The binder covers a mostly helical surface on the PCI domain of COP9 signalosome complex subunit 2 from Caenorhabditis elegans. Aliphatic and aromatic side chains fill much of this surface, with basic and acidic residues around them.

Target sequence: AHTDFFEAFKNYDESGSPRRTTCLKYLVLANMLIKSDINPFDSQEAKPFKNEPEIVAMTQMVQAYQDNDIQAFEQIMAAHQDSIMADPFIREHTEELMNNIRTQVLLRLIRPYTNVRISYLSQKLKVSQKEVIHLLVDAILDDGLEAKINEESGMIEMPKNKK

Starting minibinder, 82 residues: SHMSPEQLLDELERTVERIIELEEPSPRPAFIIILANVRMFKREFARRKSFISRRNIRHIQSIFAAALRFAEIILRAAERRQ

The binder engages mainly through its second and third helices. Helix 2 lies against target residues including L27, I38 and F49, while helix 3 covers target Y26, F89 and H93. All structures and effects here are computed, and none is confirmed by experiment.

## Design 1: R55S+I60Y+A66V

In a word, the prediction for R55S+I60Y+A66V is worse, and by a wide margin. In the starting design, binder R55 forms salt bridges with target E96, D138 and D142, binder I60 rests on target L33, and binder A66 sits against target Y26 and F89. The variant cannot be placed reliably, so its contacts are unknown. Losing the arginine's charge is a plausible cost, but either larger side chain could also contribute.

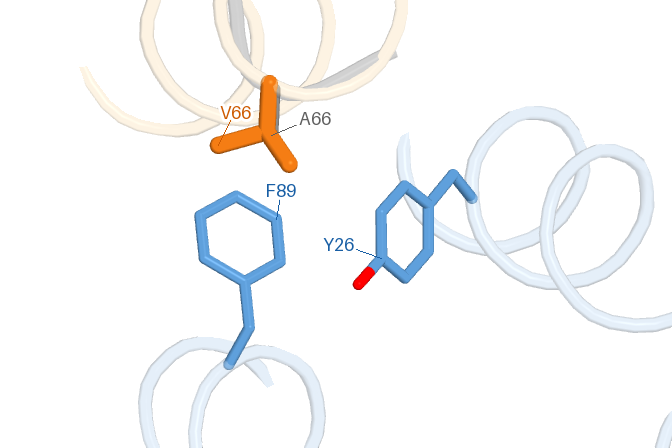
Binder A66V laid onto the earlier pose near target Y26 and F89, with the old side chain gray, the new one orange and target residues blue. Throughout, dashed lines are the polar contacts of just the one model drawn; some don't hold up in repeat predictions, and the text doesn't count them.

## Design 2: A66W

For the A66W variant, predicted binding stays about the same. The tryptophan keeps alanine's contact with target F89, gives up Y26 and reaches target F5 and F6. There seems to be room for a large ring here, but exchanging one aromatic neighbor for others brings no clear benefit. The starting design stays in place.

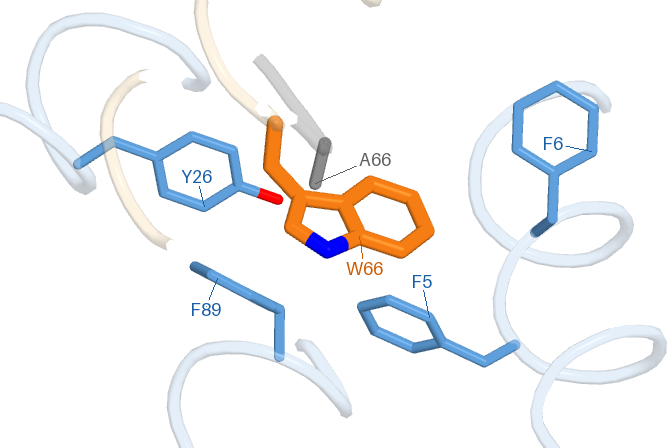
Binder A66W with target F5, F6, Y26 and F89.

## Design 3: I33K+A66F+F70I

With I33K+A66F+F70I applied, binding is expected to weaken. Beforehand, binder I33 lies against target E45 and F49, and binder F70 against target F9 and Y26. The new arrangement is too uncertain to read. Since position 66 tolerates tryptophan, bulk there is a less likely cause than the other edits, though none is tested alone.

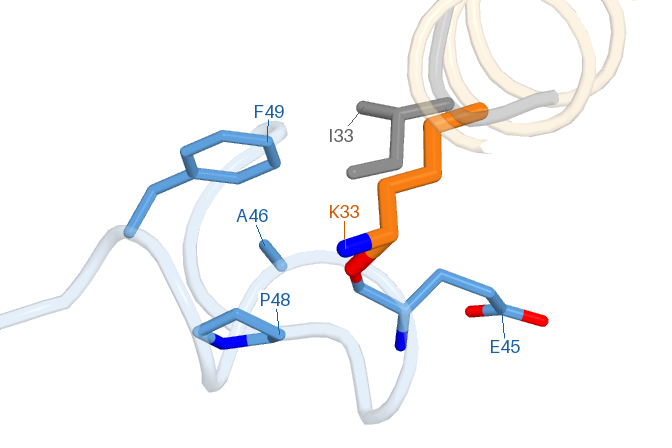
Binder I33K with target E45, A46, P48 and F49.

## Design 4: I33K+F41D+I60M

Variant I33K+F41D+I60M has far lower predicted affinity than the best design so far, which is still the start. No dependable pose emerges. Binder F41 originally covers target A30, N31 and I34, and an aspartate would bring charge to that largely nonpolar patch. Stripping water from a charged group is costly, which may explain part of the combined result.

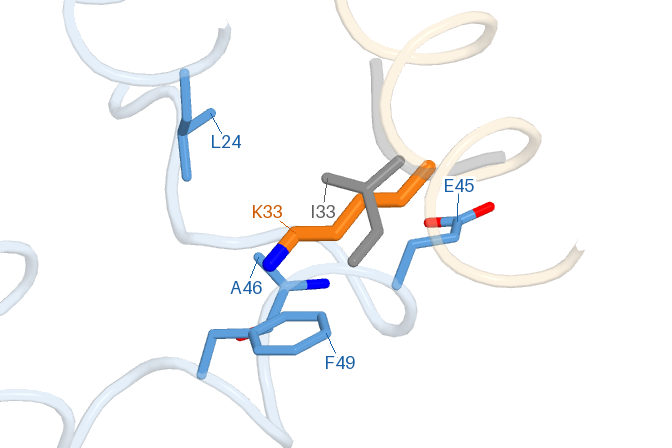
Binder I33K laid onto the earlier pose, with target L24, E45, A46 and F49.

## Design 5: I33F+F70E

The mutant I33F+F70E is classed as affinity-enhancing in the prediction. Binder F33 keeps the isoleucine's contacts with target E45 and F49 and adds target L24, F41 and A46. On helix 3, binder E70 leaves the phenylalanine's partners, target F9 and Y26, to form a salt bridge with target R19 and lie against T22.

Both fuller packing and the new charge pair could help, and this comparison cannot divide the credit. Although binder R55 loses its bridge to target D142, this becomes the best design so far, and both edits carry forward.

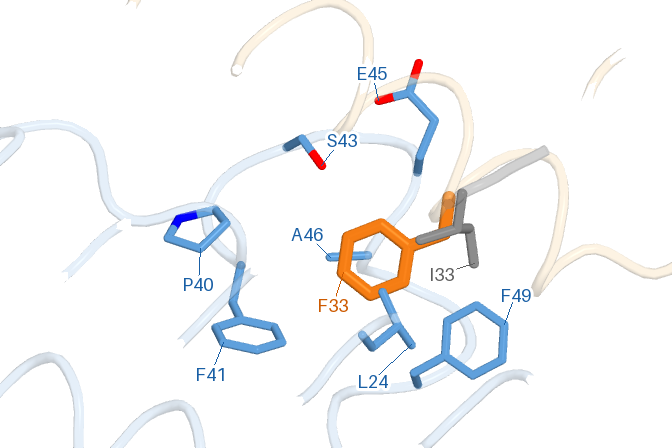
Binder I33F with target L24, F41, E45, A46 and F49.

## Design 6: F33N

With F33N, the modelled binder may well hold the target less tightly. The asparagine makes a hydrogen bond to target S43 and still meets E45, A46 and F49, but it no longer reaches target L24 or F41. A small polar group apparently cannot replace a ring that spans this hydrophobic pocket, even with a hydrogen bond in return. Binder F33 stays.

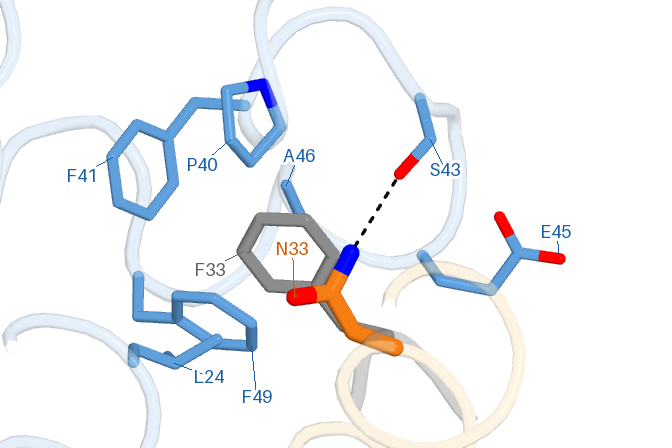
Binder F33N with target L24, F41, S43, E45, A46 and F49.

## Design 7: A36Q+E44H+R81A

Summed up in a word, A36Q+E44H+R81A is predicted to be worse. Binder H44 remains against target I38 but lacks the glutamate's hydrogen bond to target S36. Binder Q36 meets target E45 as the alanine does, and R81A removes only a glancing contact with target N11. The missing hydrogen bond is a reasonable suspect, though it is not isolated. None of these edits is kept.

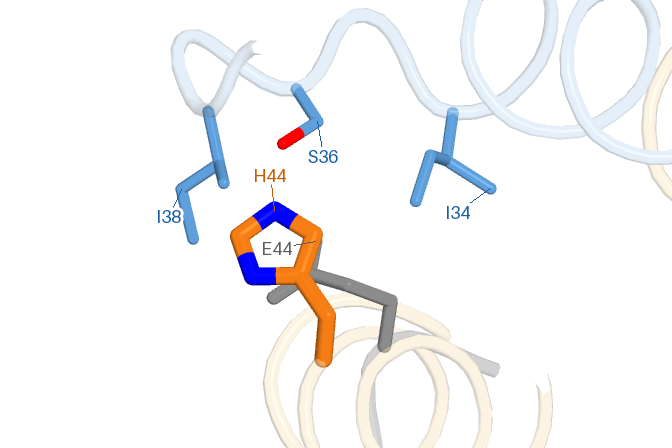
Binder E44H with target I34, S36 and I38.

## Design 8: E70D

For the E70D variant, computed binding deteriorates. Aspartate still forms the salt bridge with target R19, but it is one methylene shorter and rests against that arginine instead of target T22. This suggests that reach matters along with charge, so the binder keeps E70.

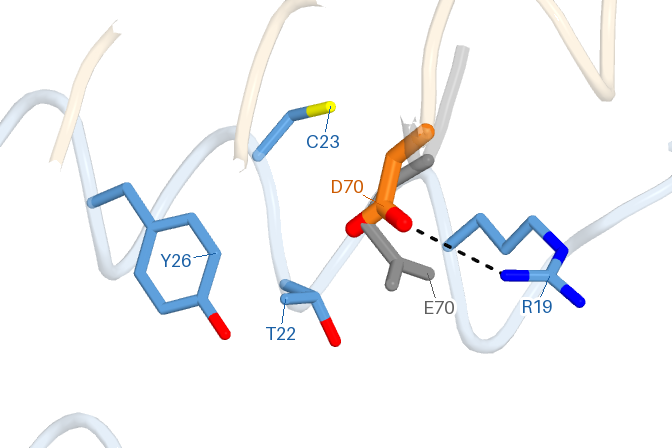
Binder E70D with target R19, T22, C23 and Y26.

## Design 9: A71G

With A71G applied, predicted binding is enhanced. Alanine and glycine both merely graze target C23. Elsewhere, binder F33 picks up target P40, and binder R55 regains its salt bridge to target D142. A small shift in how the helices settle is possible, but glycine usually destabilizes a helix, and the local contacts do not explain the gain. The edit joins the best design so far.

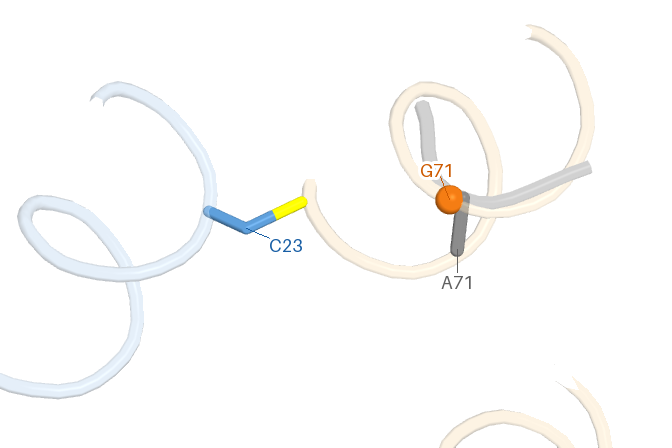
Binder A71G with target C23.

## Design 10: R55K

Variant R55K has lower computed affinity than the best design so far. Lysine preserves the positive charge and the salt bridges to target E96 and D138, but loses the bridge to D142 and the packing against D138. Arginine's broad guanidinium group probably spans this acidic cluster better than lysine's compact amino group. Binder R55 is retained.

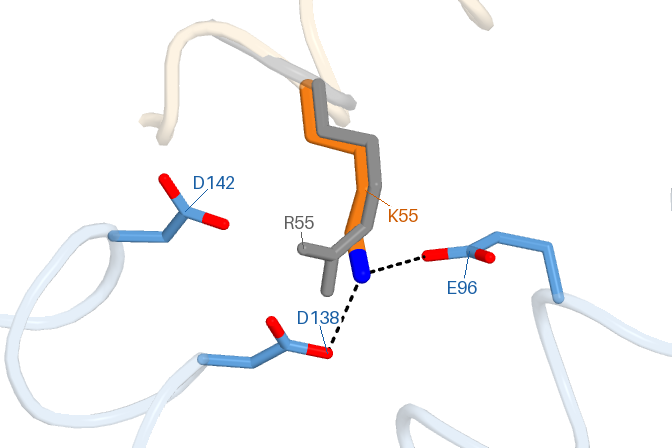
Binder R55K with target E96, D138 and D142.

## Design 11: I74E

The prediction classes I74E as roughly affinity-neutral. Binder I74 lies against target R19 and R20, while the glutamate touches only R19 and forms no salt bridge with it. Binder R55 also loses its bridge to target D142. Placing an acid near arginines does not guarantee a charge pair, and the edit is set aside.

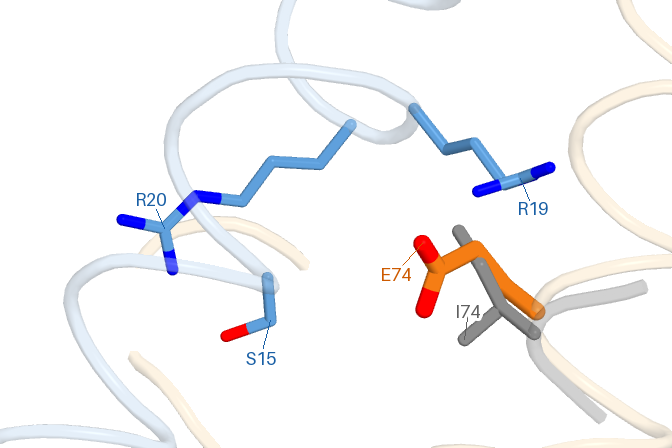
Binder I74E with target S15, R19 and R20.

## Design 12: E70Y

With E70Y, the binder is expected to grip the target less firmly. The tyrosine lies against target F9, R19 and T22 and makes a hydrogen bond to the R19 backbone, but the salt bridge is gone. Broader contact apparently does not repay that loss. Taken with E70D, this suggests that the site favors glutamate's combination of charge and length, and binder E70 stays.

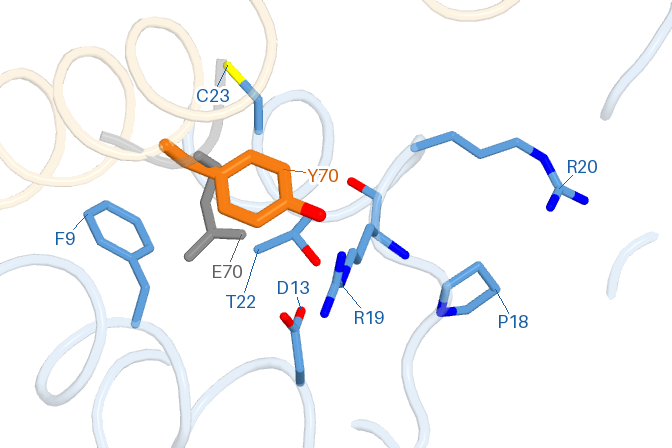
Binder E70Y with nearby target residues, including F9, R19 and T22.

## Design 13: A30F

One word for the predicted effect of A30F is better. Alanine at this binder position touches target R20 and F49, and phenylalanine keeps both while extending to T21 and L24. The ring probably fills space that a methyl group leaves open. Binder F30 and F33, about a helical turn apart, now share target L24 and F49, and this becomes the best design so far.

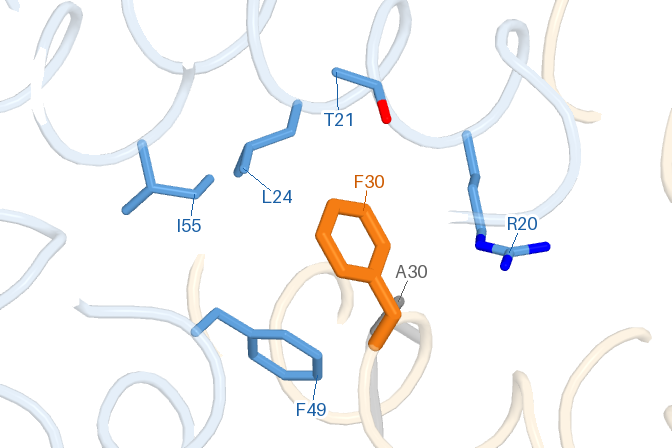
Binder A30F with target R20, T21, L24, F49 and I55.

## Design 14: I34Y+R48N+F64L

For the I34Y+R48N+F64L variant, modelled binding deteriorates sharply. Binder I34 touches target R20 and C23, whereas the tyrosine leaves R20, adds L24 and L27, and makes a hydrogen bond to the C23 backbone. Binder N48 preserves the arginine's hydrogen bond to the backbone of target I34. Binder L64 loses the phenylalanine's contact with target A30 and only brushes L27.

Crowding at binder position 34 or a gap at 64 could be responsible, but the effects cannot be separated. All these edits are dropped.

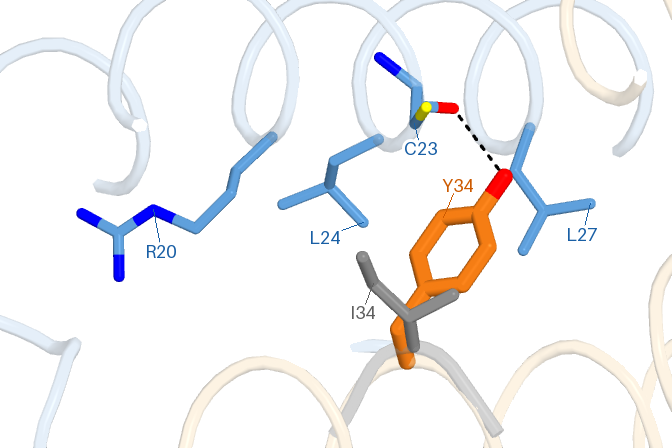
Binder I34Y with target R20, C23, L24 and L27.

## Design 15: F30Q

With F30Q applied, predicted binding is greatly reduced. Glutamine holds on to target F49 but loses R20, T21 and L24. Both a small side chain and a flexible polar one now rank below phenylalanine, supporting the inference that this site rewards a broad hydrophobic surface. The binder keeps F30.

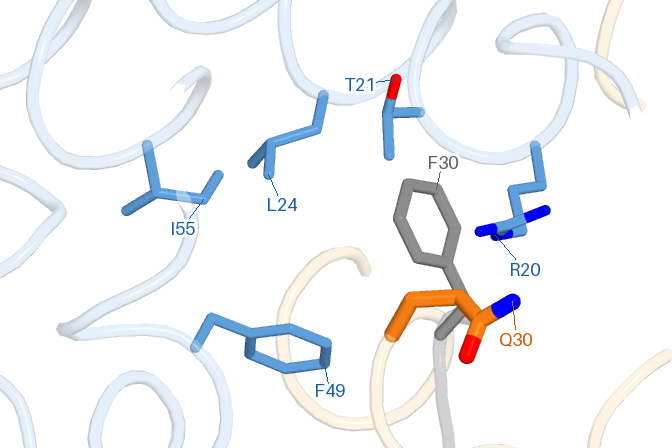
Binder F30Q with target R20, T21, L24, F49 and I55.

## Design 16: R48D+I73Y

Variant R48D+I73Y has a predicted affinity similar to that of the best design so far. Binder D48 loses the hydrogen bond to the backbone of target I34 and finds no lasting partner, while binder Y73 rests on target R19 as the isoleucine does. The hydrogen bond seems dispensable, unless the tyrosine offsets its loss. Neither edit carries forward.

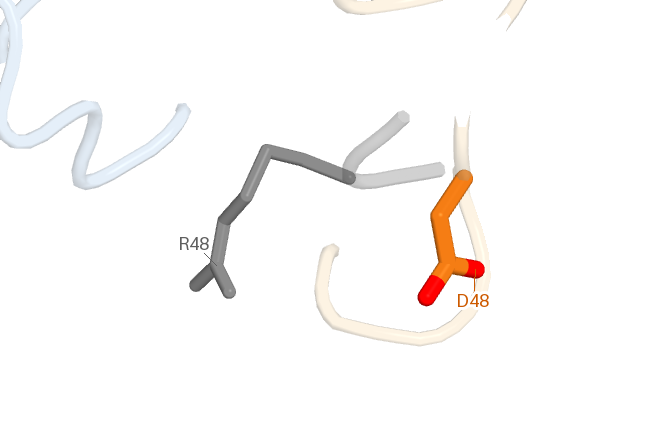
Binder R48D, with the old binder laid onto the new pose and no target residue near enough to draw.

## Design 17: S62A

The mutant S62A falls in the affinity-neutral class, as computed. Serine and alanine alike only skim target F89 and H93, so the hydroxyl appears to contribute little. A new contact between binder S53 and target D142 brings no clear advantage, and binder S62 stays.

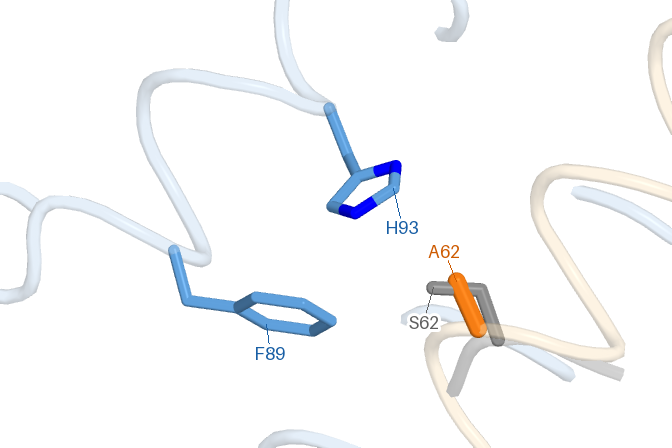
Binder S62A with target F89 and H93.

## Design 18: I32R+F41L+G71A

With I32R+F41L+G71A, the binder may well hold the target more tightly, according to the prediction. Binder L41 keeps the phenylalanine's contact with target N31 but trades target A30 and I34 for L27. Nearby, binder M40 gains target N31, and binder R48 settles against target I34. Binder R32, like the isoleucine before it, hardly reaches target E45, and the restored binder A71 just grazes target C23.

Leucine may let its neighbors fit more closely, arginine may offer some attraction to the nearby acid, and alanine may steady the helix. No edit can claim the gain alone, especially as glycine outranks alanine at position 71 in design 9. All are kept.

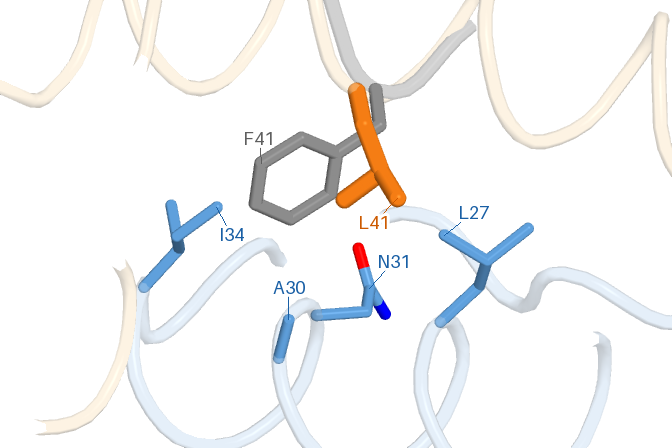
Binder F41L with target L27, A30, N31 and I34.

## The resulting design and its interface

Design 18 is the best overall, with far better predicted binding than the start, from which it differs by A30F+I32R+I33F+F41L+F70E.

Final sequence: SHMSPEQLLDELERTVERIIELEEPSPRPFFRFILANVRMLKREFARRKSFISRRNIRHIQSIFAAALREAEIILRAAERRQ

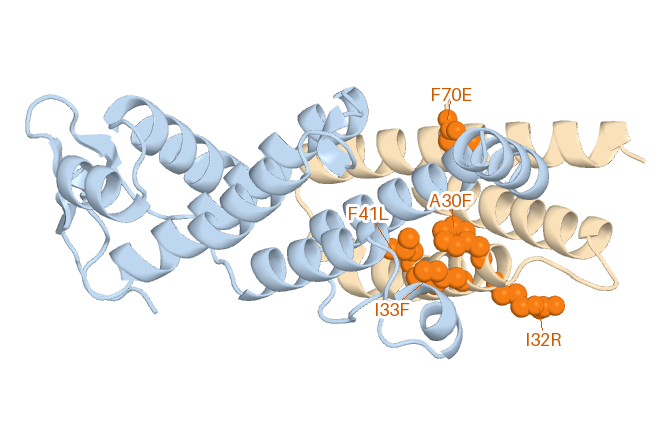
The final complex, with the target pale blue, the binder pale orange and side chains that differ from the start as orange spheres.

On helix 2, the predictions favor phenylalanines at binder positions 30 and 33, covering the hydrophobic patch around target L24 and F49. The best design also has leucine at binder position 41 against target L27, and glutamate at 44 to pair with target S36, although the evidence for these comes only from combined edits.

On helix 3, they favor charged side chains of suitable shape and reach: arginine at binder position 55 for target E96, D138 and D142, and glutamate at 70 for target R19. Between them, binder I60, I63 and F64 cover the nonpolar surface around target Y26, A30 and L33, though their individual contributions are untested.

The predictions argue against polar replacements for the rings at binder positions 30 and 33, against lysine at 55, and against shortening or removing the acid at 70. An added hydrogen bond or a conserved charge is not enough in those variants. The favored binder fills the hydrophobic patch with aromatic rings and meets the flanking charges with side chains that fit them.